Tuning a nanobody against human ENPP4

A catalytic threonine marks the active site of ENPP4, a human enzyme that cleaves nucleotides outside the cell. In this run a nanobody was modelled against that enzyme, and a script made each mutant from the best design so far, called the incumbent. Every structure here was computed, and every effect rests on a model's assessment of the interface, with nothing measured.

The target sequence: LPPKLLLVSFDGFRADYLKNYEFPHLQNFIKEGVLVEHVKNVFITKTFPNHYSIVTGLYEESHGIVANSMYDAVTKKHFSDSNDKDPFWWNEAVPIWVTNQLQENRSSAAAMWPGTDVPIHDTISSYFMNYNSSVSFEERLNNITMWLNNSNPPVTFATLYWEEPDASGHKYGPEDKENMSRVLKKIDDLIGDLVQRLKMLGLWENLNVIITSDHGMTQCSQDRLINLDSCIDHSYYTLIDLSPVAAILPKINRTEVYNKLKNCSPHMNVYLKEDIPNRFYYQHNDRIQPIILVADEGWTIVLNESSQKLGDHGYDNSLPSMHPFLAAHGPAFHKGYKHSTINIVDIYPMMCHILGLKPHPNNGTFGHTKCLLVDQWCI

The starting nanobody: EVQLVESGGGVVQPGRSLRLSCAASGFTFDDYAMHWVRQAPGKGLEWIGNIYHSGSTFYNPSLKSLVTISRDDSTNTLYLQMNSLRAEDTAIYYCARGYTVYFRSGDYETKFDYWGKGTLVTVSS

Predicted complex (target, then binder):
């Protein structure tokens, strides 16, 4: 039988939630599989960029989804959550589901993973759902398991996306133990339901399952606001994205805009594009604006308004609070193995190996994930 | 059952102050941002401001100098203090419960799922 892989993301699942909350179902999954305690994600630590990095193995500057809000000055196109369907945005890379379904006798399925309802290089996932946040986890799971069990050619790669705990992390902040405990218990129950459904359908023993996330979450406060309107008039720039990484397109001389911003707050770094730290790998794409502002952890950039977010993400990817985890179970994986850290871009070449796919050029290192796999010499 | 009951309206002379109350029941009051909204005769709804459990308040900029919102979580009561009232402040004043939807992009939208019946304030000599 061809190898099969299900990739699951719970958006905004901070790595240390595993240590700070109880997850009986996820812990049973880990006990019989593998855990990577920290996944170092890509900057900026936002949803669309990091989900595309997982499935392409590329830094954001290389795959072209550089933020959740983008502007292309040449084509005058805008990208946002409600305007994400233009293939133009996605075509700078080839995601794994496209490579997979172009193989002889293989198809791909998707339940809400970012980009899977877009034709990329004229290829859309063989089975997919149009994004709709109102669709329950159970319905997403029903569609994915139906496709895994009943498709010809067989579905060998499937994705499943869920919006929590990200939404609740924004609402309550990660430090709200009571509310986050209730939210995370619900997620653990969903993981239990996932495993139980796979067992009942006879899929569990021969399916590789990865459970991961795109980023973590940090606590915000109304006491930690950076009011951009106090530093610069709106007329001097176009705002492409706001917080915690603001993307600034100057309407006047760039140096003049930079000088108005550089002393705006001690809690914000202001970068000309060419001065963005190399460790971010966030410079070499036209969609990255000429000036970016990077707030310190827990600080929020606002336009003379309050923020309704008590938790946020998008900060420096060196921050442990921005890191998700990865757990995996299945015939390709060891049982009971824990690993400390990988880079999020390392997930792509590992998945290609499991599926027997030739990876496209990418930024991942297969050697970082070898110890997770039964068919590799770890030492 | 969620209930929001406003009180304290009535006729008041220009330049005077008035305090409105909103009694909340049927939900965990501490979990919600609470809002005041008004509707002048023949006009649309106008958001006045809100208050979080933390006590943080946010106001419509055009009304900021005229109003103060407070809450007492021990009695599940929301308050609106209005000062230096003018004829144009004549309106029905509503208490509303808000909830905020957070999207995968990090954007959010606040919706009002329960409203009181309102209390009429008339500013008249």

Residues are numbered sequentially along each chain, with no antibody numbering scheme. All changes were made in the binder, in its three binding loops, CDR1 to CDR3. The model could not place the starting nanobody on the target with confidence.

The first mutant, T57K/Y102W/D107E, added a positive charge to CDR2 and enlarged a ring and an acid in CDR3. None of the old residues had dependable contacts. With these changes, the binder's engagement with the target was predicted to be preserved. Its placement stayed uncertain, and the starting design remained the incumbent.

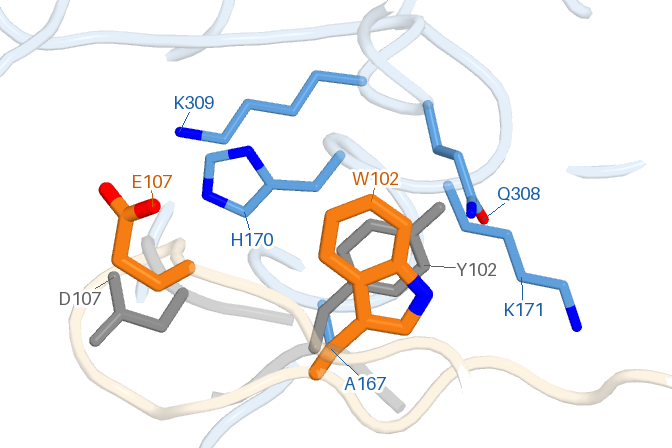
Y102W and D107E, with old side chains in gray, new ones in orange, and target residues A167, H170, K171, Q308 and K309 in blue. These views use one predicted model apiece and draw its polar contacts as dashes; the description keeps to bonds found in a majority of the models.

H53E/D107E/E109Q put an acid into CDR2, lengthened one in CDR3 and neutralized another, again at positions with no known partners. Predicted affinity came back flat. There was still no reliable pose to interpret, and the changes were dropped.

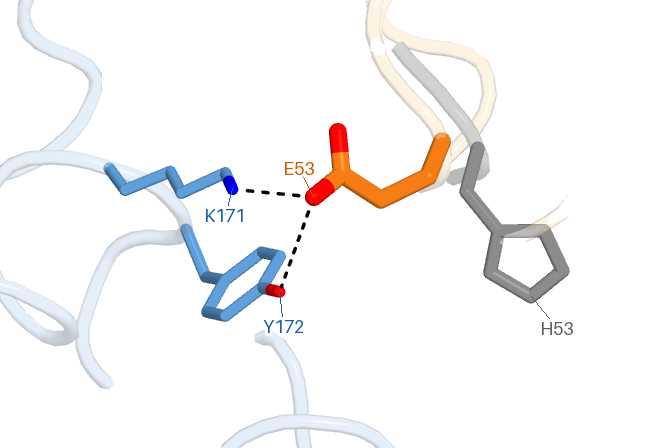
H53E near target K171 and Y172, with the old binder laid onto the new pose.

Y102S/R104Q exchanged two large CDR3 side chains, neither with established contacts, for smaller, neutral ones. The modelled grip loosened, and the mutant was discarded. The ring or the positive charge may have been useful, but without a trustworthy structure the cause stayed open.

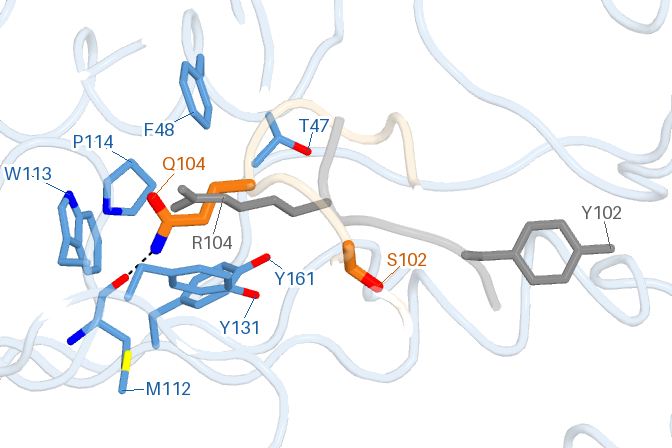
R104Q and Y102S, shown with target residues including T47, F48, Y131 and Y161.

F103L/E109Q swapped a CDR3 ring for a branched hydrophobic side chain and removed a negative charge. What the old residues touched was unknown. A binder with this pair was expected to engage the target less well. No convincing pose emerged to explain why, so the starting design stayed.

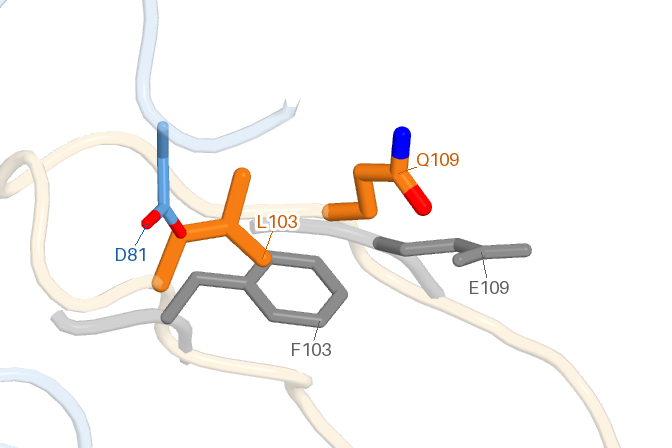
F103L and E109Q, shown with target D81.

H53E/T57K/F103K introduced an acid and a lysine into CDR2 and another lysine into CDR3, replacing residues that had no assignable contacts. Predicted affinity went up, and this mutant became the incumbent.

The binder now settled into a definite position. Its E53 formed a salt bridge with K171 on a target helix, while K57 grazed target Q222 and K103 brushed target D81 and D166. Complementary charges plausibly helped. However, H53E and T57K had each appeared earlier without a gain, and F103K was not tested alone, so the credit belonged to the combination.

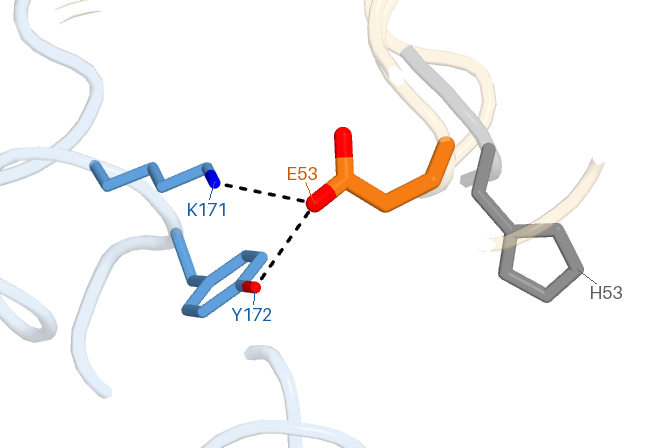
H53E beside target K171 and Y172, with the previous binder superimposed on the new pose.

E53H/K103F/E109Q restored two original residues and neutralized a CDR3 acid. In the incumbent, E53 paired with target K171, K103 lightly touched target D81 and D166, and E109 had no consistent partner. The computed grip slackened, and the mutant was set aside. Its placement became uncertain again, which suggested that E53, K103 or both helped to seat the binder, although E109Q could also have contributed.

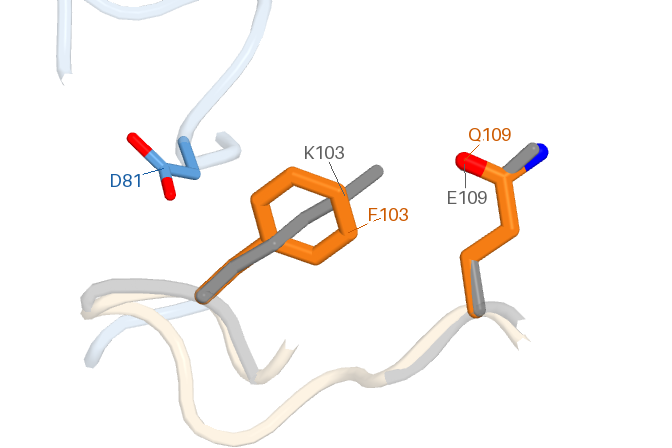
K103F and E109Q, shown with target D81.

Y102W came next, on its own. This CDR3 tyrosine lay against target A167, H170, K171 and K309 and hydrogen bonded to the backbone of target Q308. With tryptophan there, engagement was predicted to stay about the same, and the incumbent held.

The new ring kept the packing partners but lost the hydrogen bond. Nearby, binder R104 gained hydrogen bonds to target D81 and packing against target Y161. These gains and losses may have cancelled out, and the patch seemed to accept either aromatic ring.

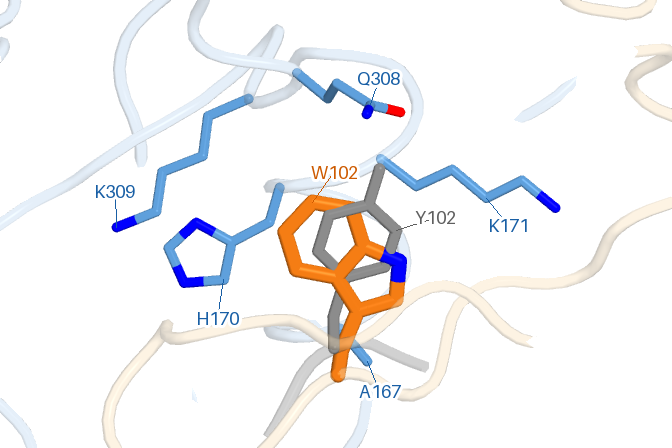
Y102W among target A167, H170, K171, Q308 and K309.

Y102W/D107E/T110I replaced the same tyrosine along with two CDR3 residues, D107 and T110, that made no lasting contact with the target. Predicted affinity rose sharply, and all three changes passed into the new incumbent.

Both W102 and I110 now rested against target Q308, and the tryptophan retained the tyrosine's packing partners. Binder S105 gained contact with target N68 and a backbone hydrogen bond to target D81. E107 sat near target D241, a pairing of like charges that offered no obvious benefit. Since Y102W alone had been neutral, the gain apparently needed at least one of the other changes. One plausible reading was that isoleucine and tryptophan together gave Q308 a larger nonpolar surface to lie on.

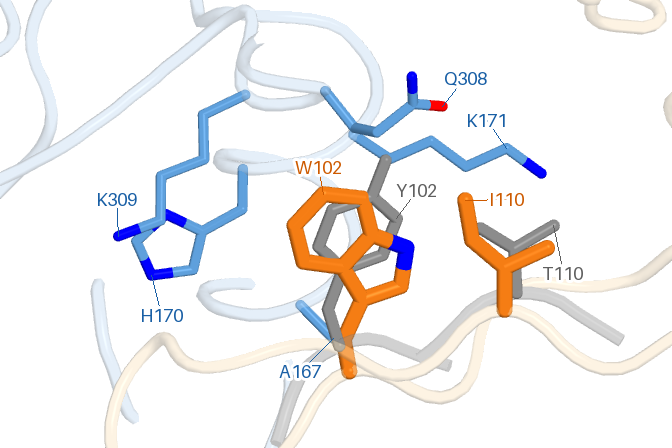
Y102W and T110I, shown with target A167, H170, K171, Q308 and K309.

A33T/V101T placed threonines in CDR1 and CDR3, where neither old residue regularly reached the target. The modelled grip neither tightened nor loosened, and the changes were not kept. T33 only skimmed target K171, and T101 stayed out of contact. Elsewhere, binder W47 met target S306, binder Y52 met target L310 and shifted its hydrogen bond to the backbone of target Q308, and binder W102 lost its packing on Q308. The interface appeared to have traded contacts evenly.

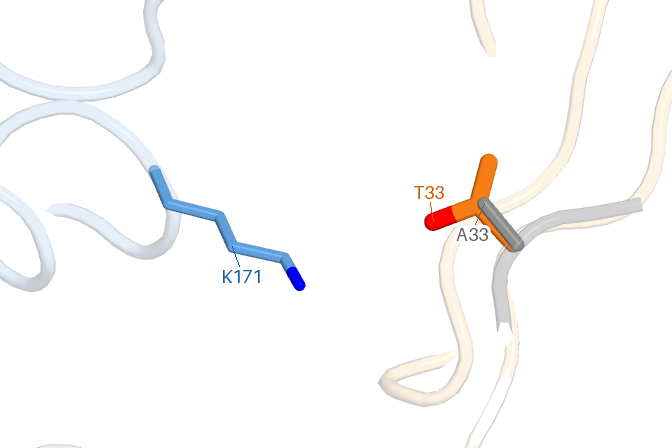
A33T near target K171.

Y99E/E109Q/I110T altered three CDR3 residues, of which only I110 steadily touched the target, at Q308. On taking these changes, the binder was expected to engage more weakly, so the incumbent stood. None of the new residues made a stable contact, and binder W102 also came away from Q308. This supported a role for the isoleucine in packing against that loop, though the two charge changes could have had indirect effects.

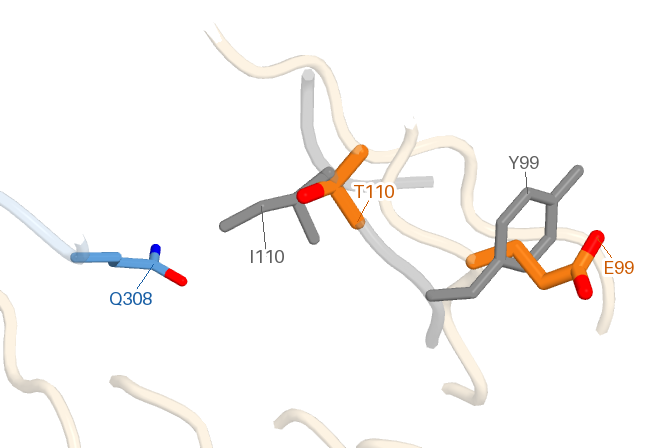
I110T and Y99E, shown with target Q308.

S105Y put a large ring in place of a CDR3 serine that nestled against target N68 and D81 and hydrogen bonded to both through its backbone. Predicted affinity fell steeply, and the change was rejected. The model could no longer position the binder reliably. Tyrosine has the same backbone groups as serine, so the likely problem was bulk that kept the loop from coming close enough to use them.

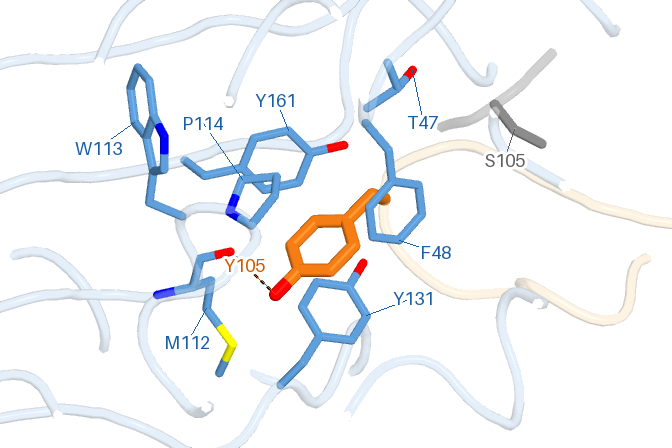
S105Y with target residues including T47, F48, W113 and Y161, and the old binder laid onto the new pose.

S54T/K103L added a methyl group in CDR2 and removed a positive charge in CDR3. S54 had made glancing contact with target Y172 and N179, as had K103 with target D81 and D166. The computed grip tightened, and the mutant took over as incumbent.

T54 packed against the ring of Y172, while L103 remained as peripheral as the lysine had been. Binder R104 gained a hydrogen bond to the backbone of target D81, and binder E107 formed a salt bridge with target K309. Closer CDR2 packing or a small resettling of CDR3 could explain the gain, but the two changes were not separated. A positive charge at binder position 103 was evidently dispensable in this design.

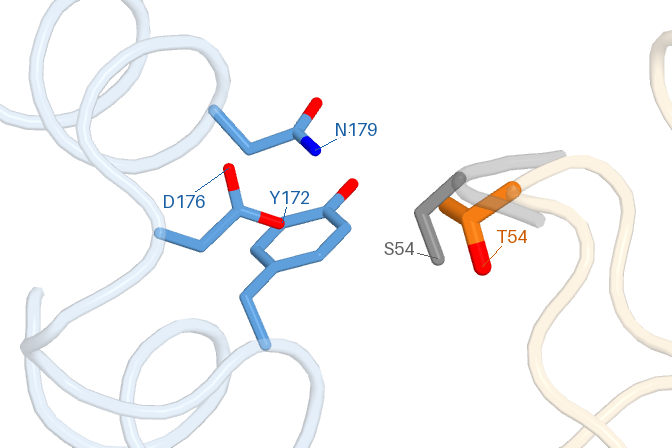
S54T near target Y172, D176 and N179.

S56M/F58L/R104I put aliphatic side chains at three positions. In CDR2, S56 just reached target L310, while F58 lay across target Q222, S307, Q308 and L310. In CDR3, R104 formed salt bridges with target D81 and D84, packed against target F48, D81 and Y131, and hydrogen bonded to target D81 and the catalytic T47, although it also sat near the like charge of target K85.

With this set, engagement was predicted to be severely impaired, and the incumbent was retained. No dependable pose survived. Isoleucine has neither the reach nor the charge of arginine, and leucine offers less surface than phenylalanine. Either loss could have been costly, and a contribution from the methionine could not be excluded.

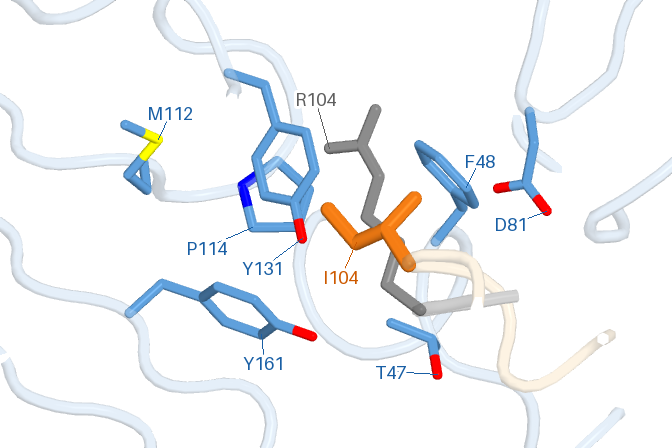
R104I among target residues including T47, F48, D81 and Y131.

T54S/E107Y trimmed the CDR2 threonine that leaned on target Y172 and replaced the CDR3 glutamate paired with target K309. Predicted affinity dropped, and neither change was kept. Y107 hydrogen bonded to target D241, but the salt bridge disappeared, as did the backbone hydrogen bond from binder G106 to K309. At target D81, binder S105 gained a hydrogen bond while binder R104 lost one. Because S54 still packed against Y172, the weaker hold on K309 seemed the likelier cause, though it was not isolated.

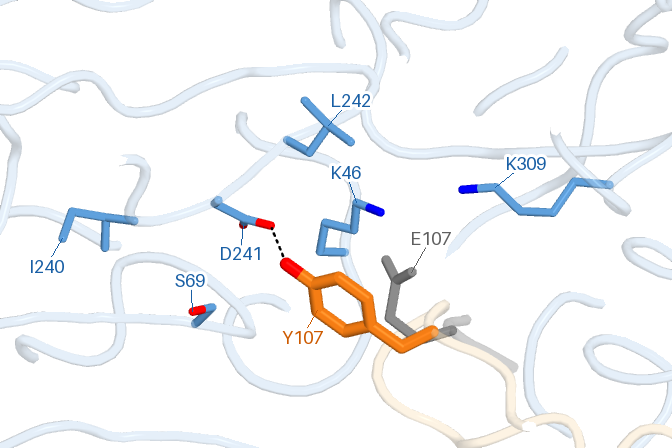
E107Y, shown with target residues including K46, D241 and K309.

The best design overall was therefore the one produced by S54T/K103L. It differed from the start by H53E/S54T/T57K/Y102W/F103L/D107E/T110I and was predicted to bind far better, with moderate confidence in the modelled interface.

Its sequence: EVQLVESGGGVVQPGRSLRLSCAASGFTFDDYAMHWVRQAPGKGLEWIGNIYETGSKFYNPSLKSLVTISRDDSTNTLYLQMNSLRAEDTAIYYCARGYTVWLRSGEYEIKFDYWGKGTLVTVSS

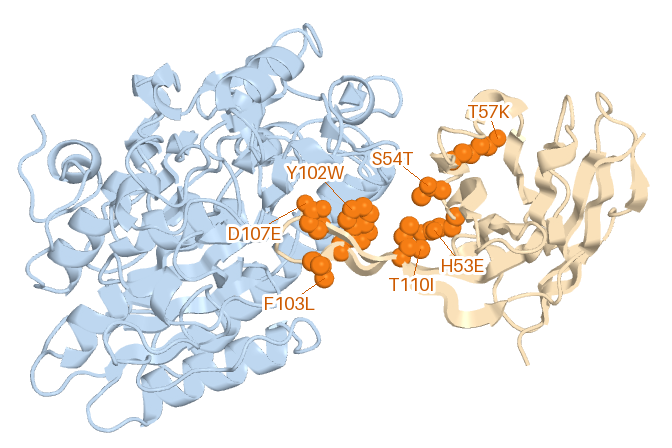
The whole final complex, with the target in pale blue, the binder in pale orange, and side chains that differ from the start as orange spheres.

Taken together, the predictions favored a binder that covered the target loop from E305 to L310, especially Q308. Binder F58, W102, Y108 and I110 surrounded that glutamine with aromatic and hydrophobic side chains, while N50, Y52 and Y108 supplied hydrogen bonds. Binder framework residues W47 and P61 rested on target S306 and E305. Along the target helix, the preferred arrangement was an aromatic ring at binder position 102, an acid at 53 facing K171 and a small residue such as threonine at 54 against Y172.

In the middle of CDR3, the predictions favored a long, positive arginine at 104 for target D81 and D84, a small serine at 105, and glutamate at 107 for target K309. Position 103 accommodated lysine or leucine, and threonines at 33 and 101 brought no benefit. The clearest thing to avoid was a bulky ring at 105. On the less direct evidence of combined changes, the predictions also argued against giving up R104 and F58, the packing of I110, or the acids at 53 and 107.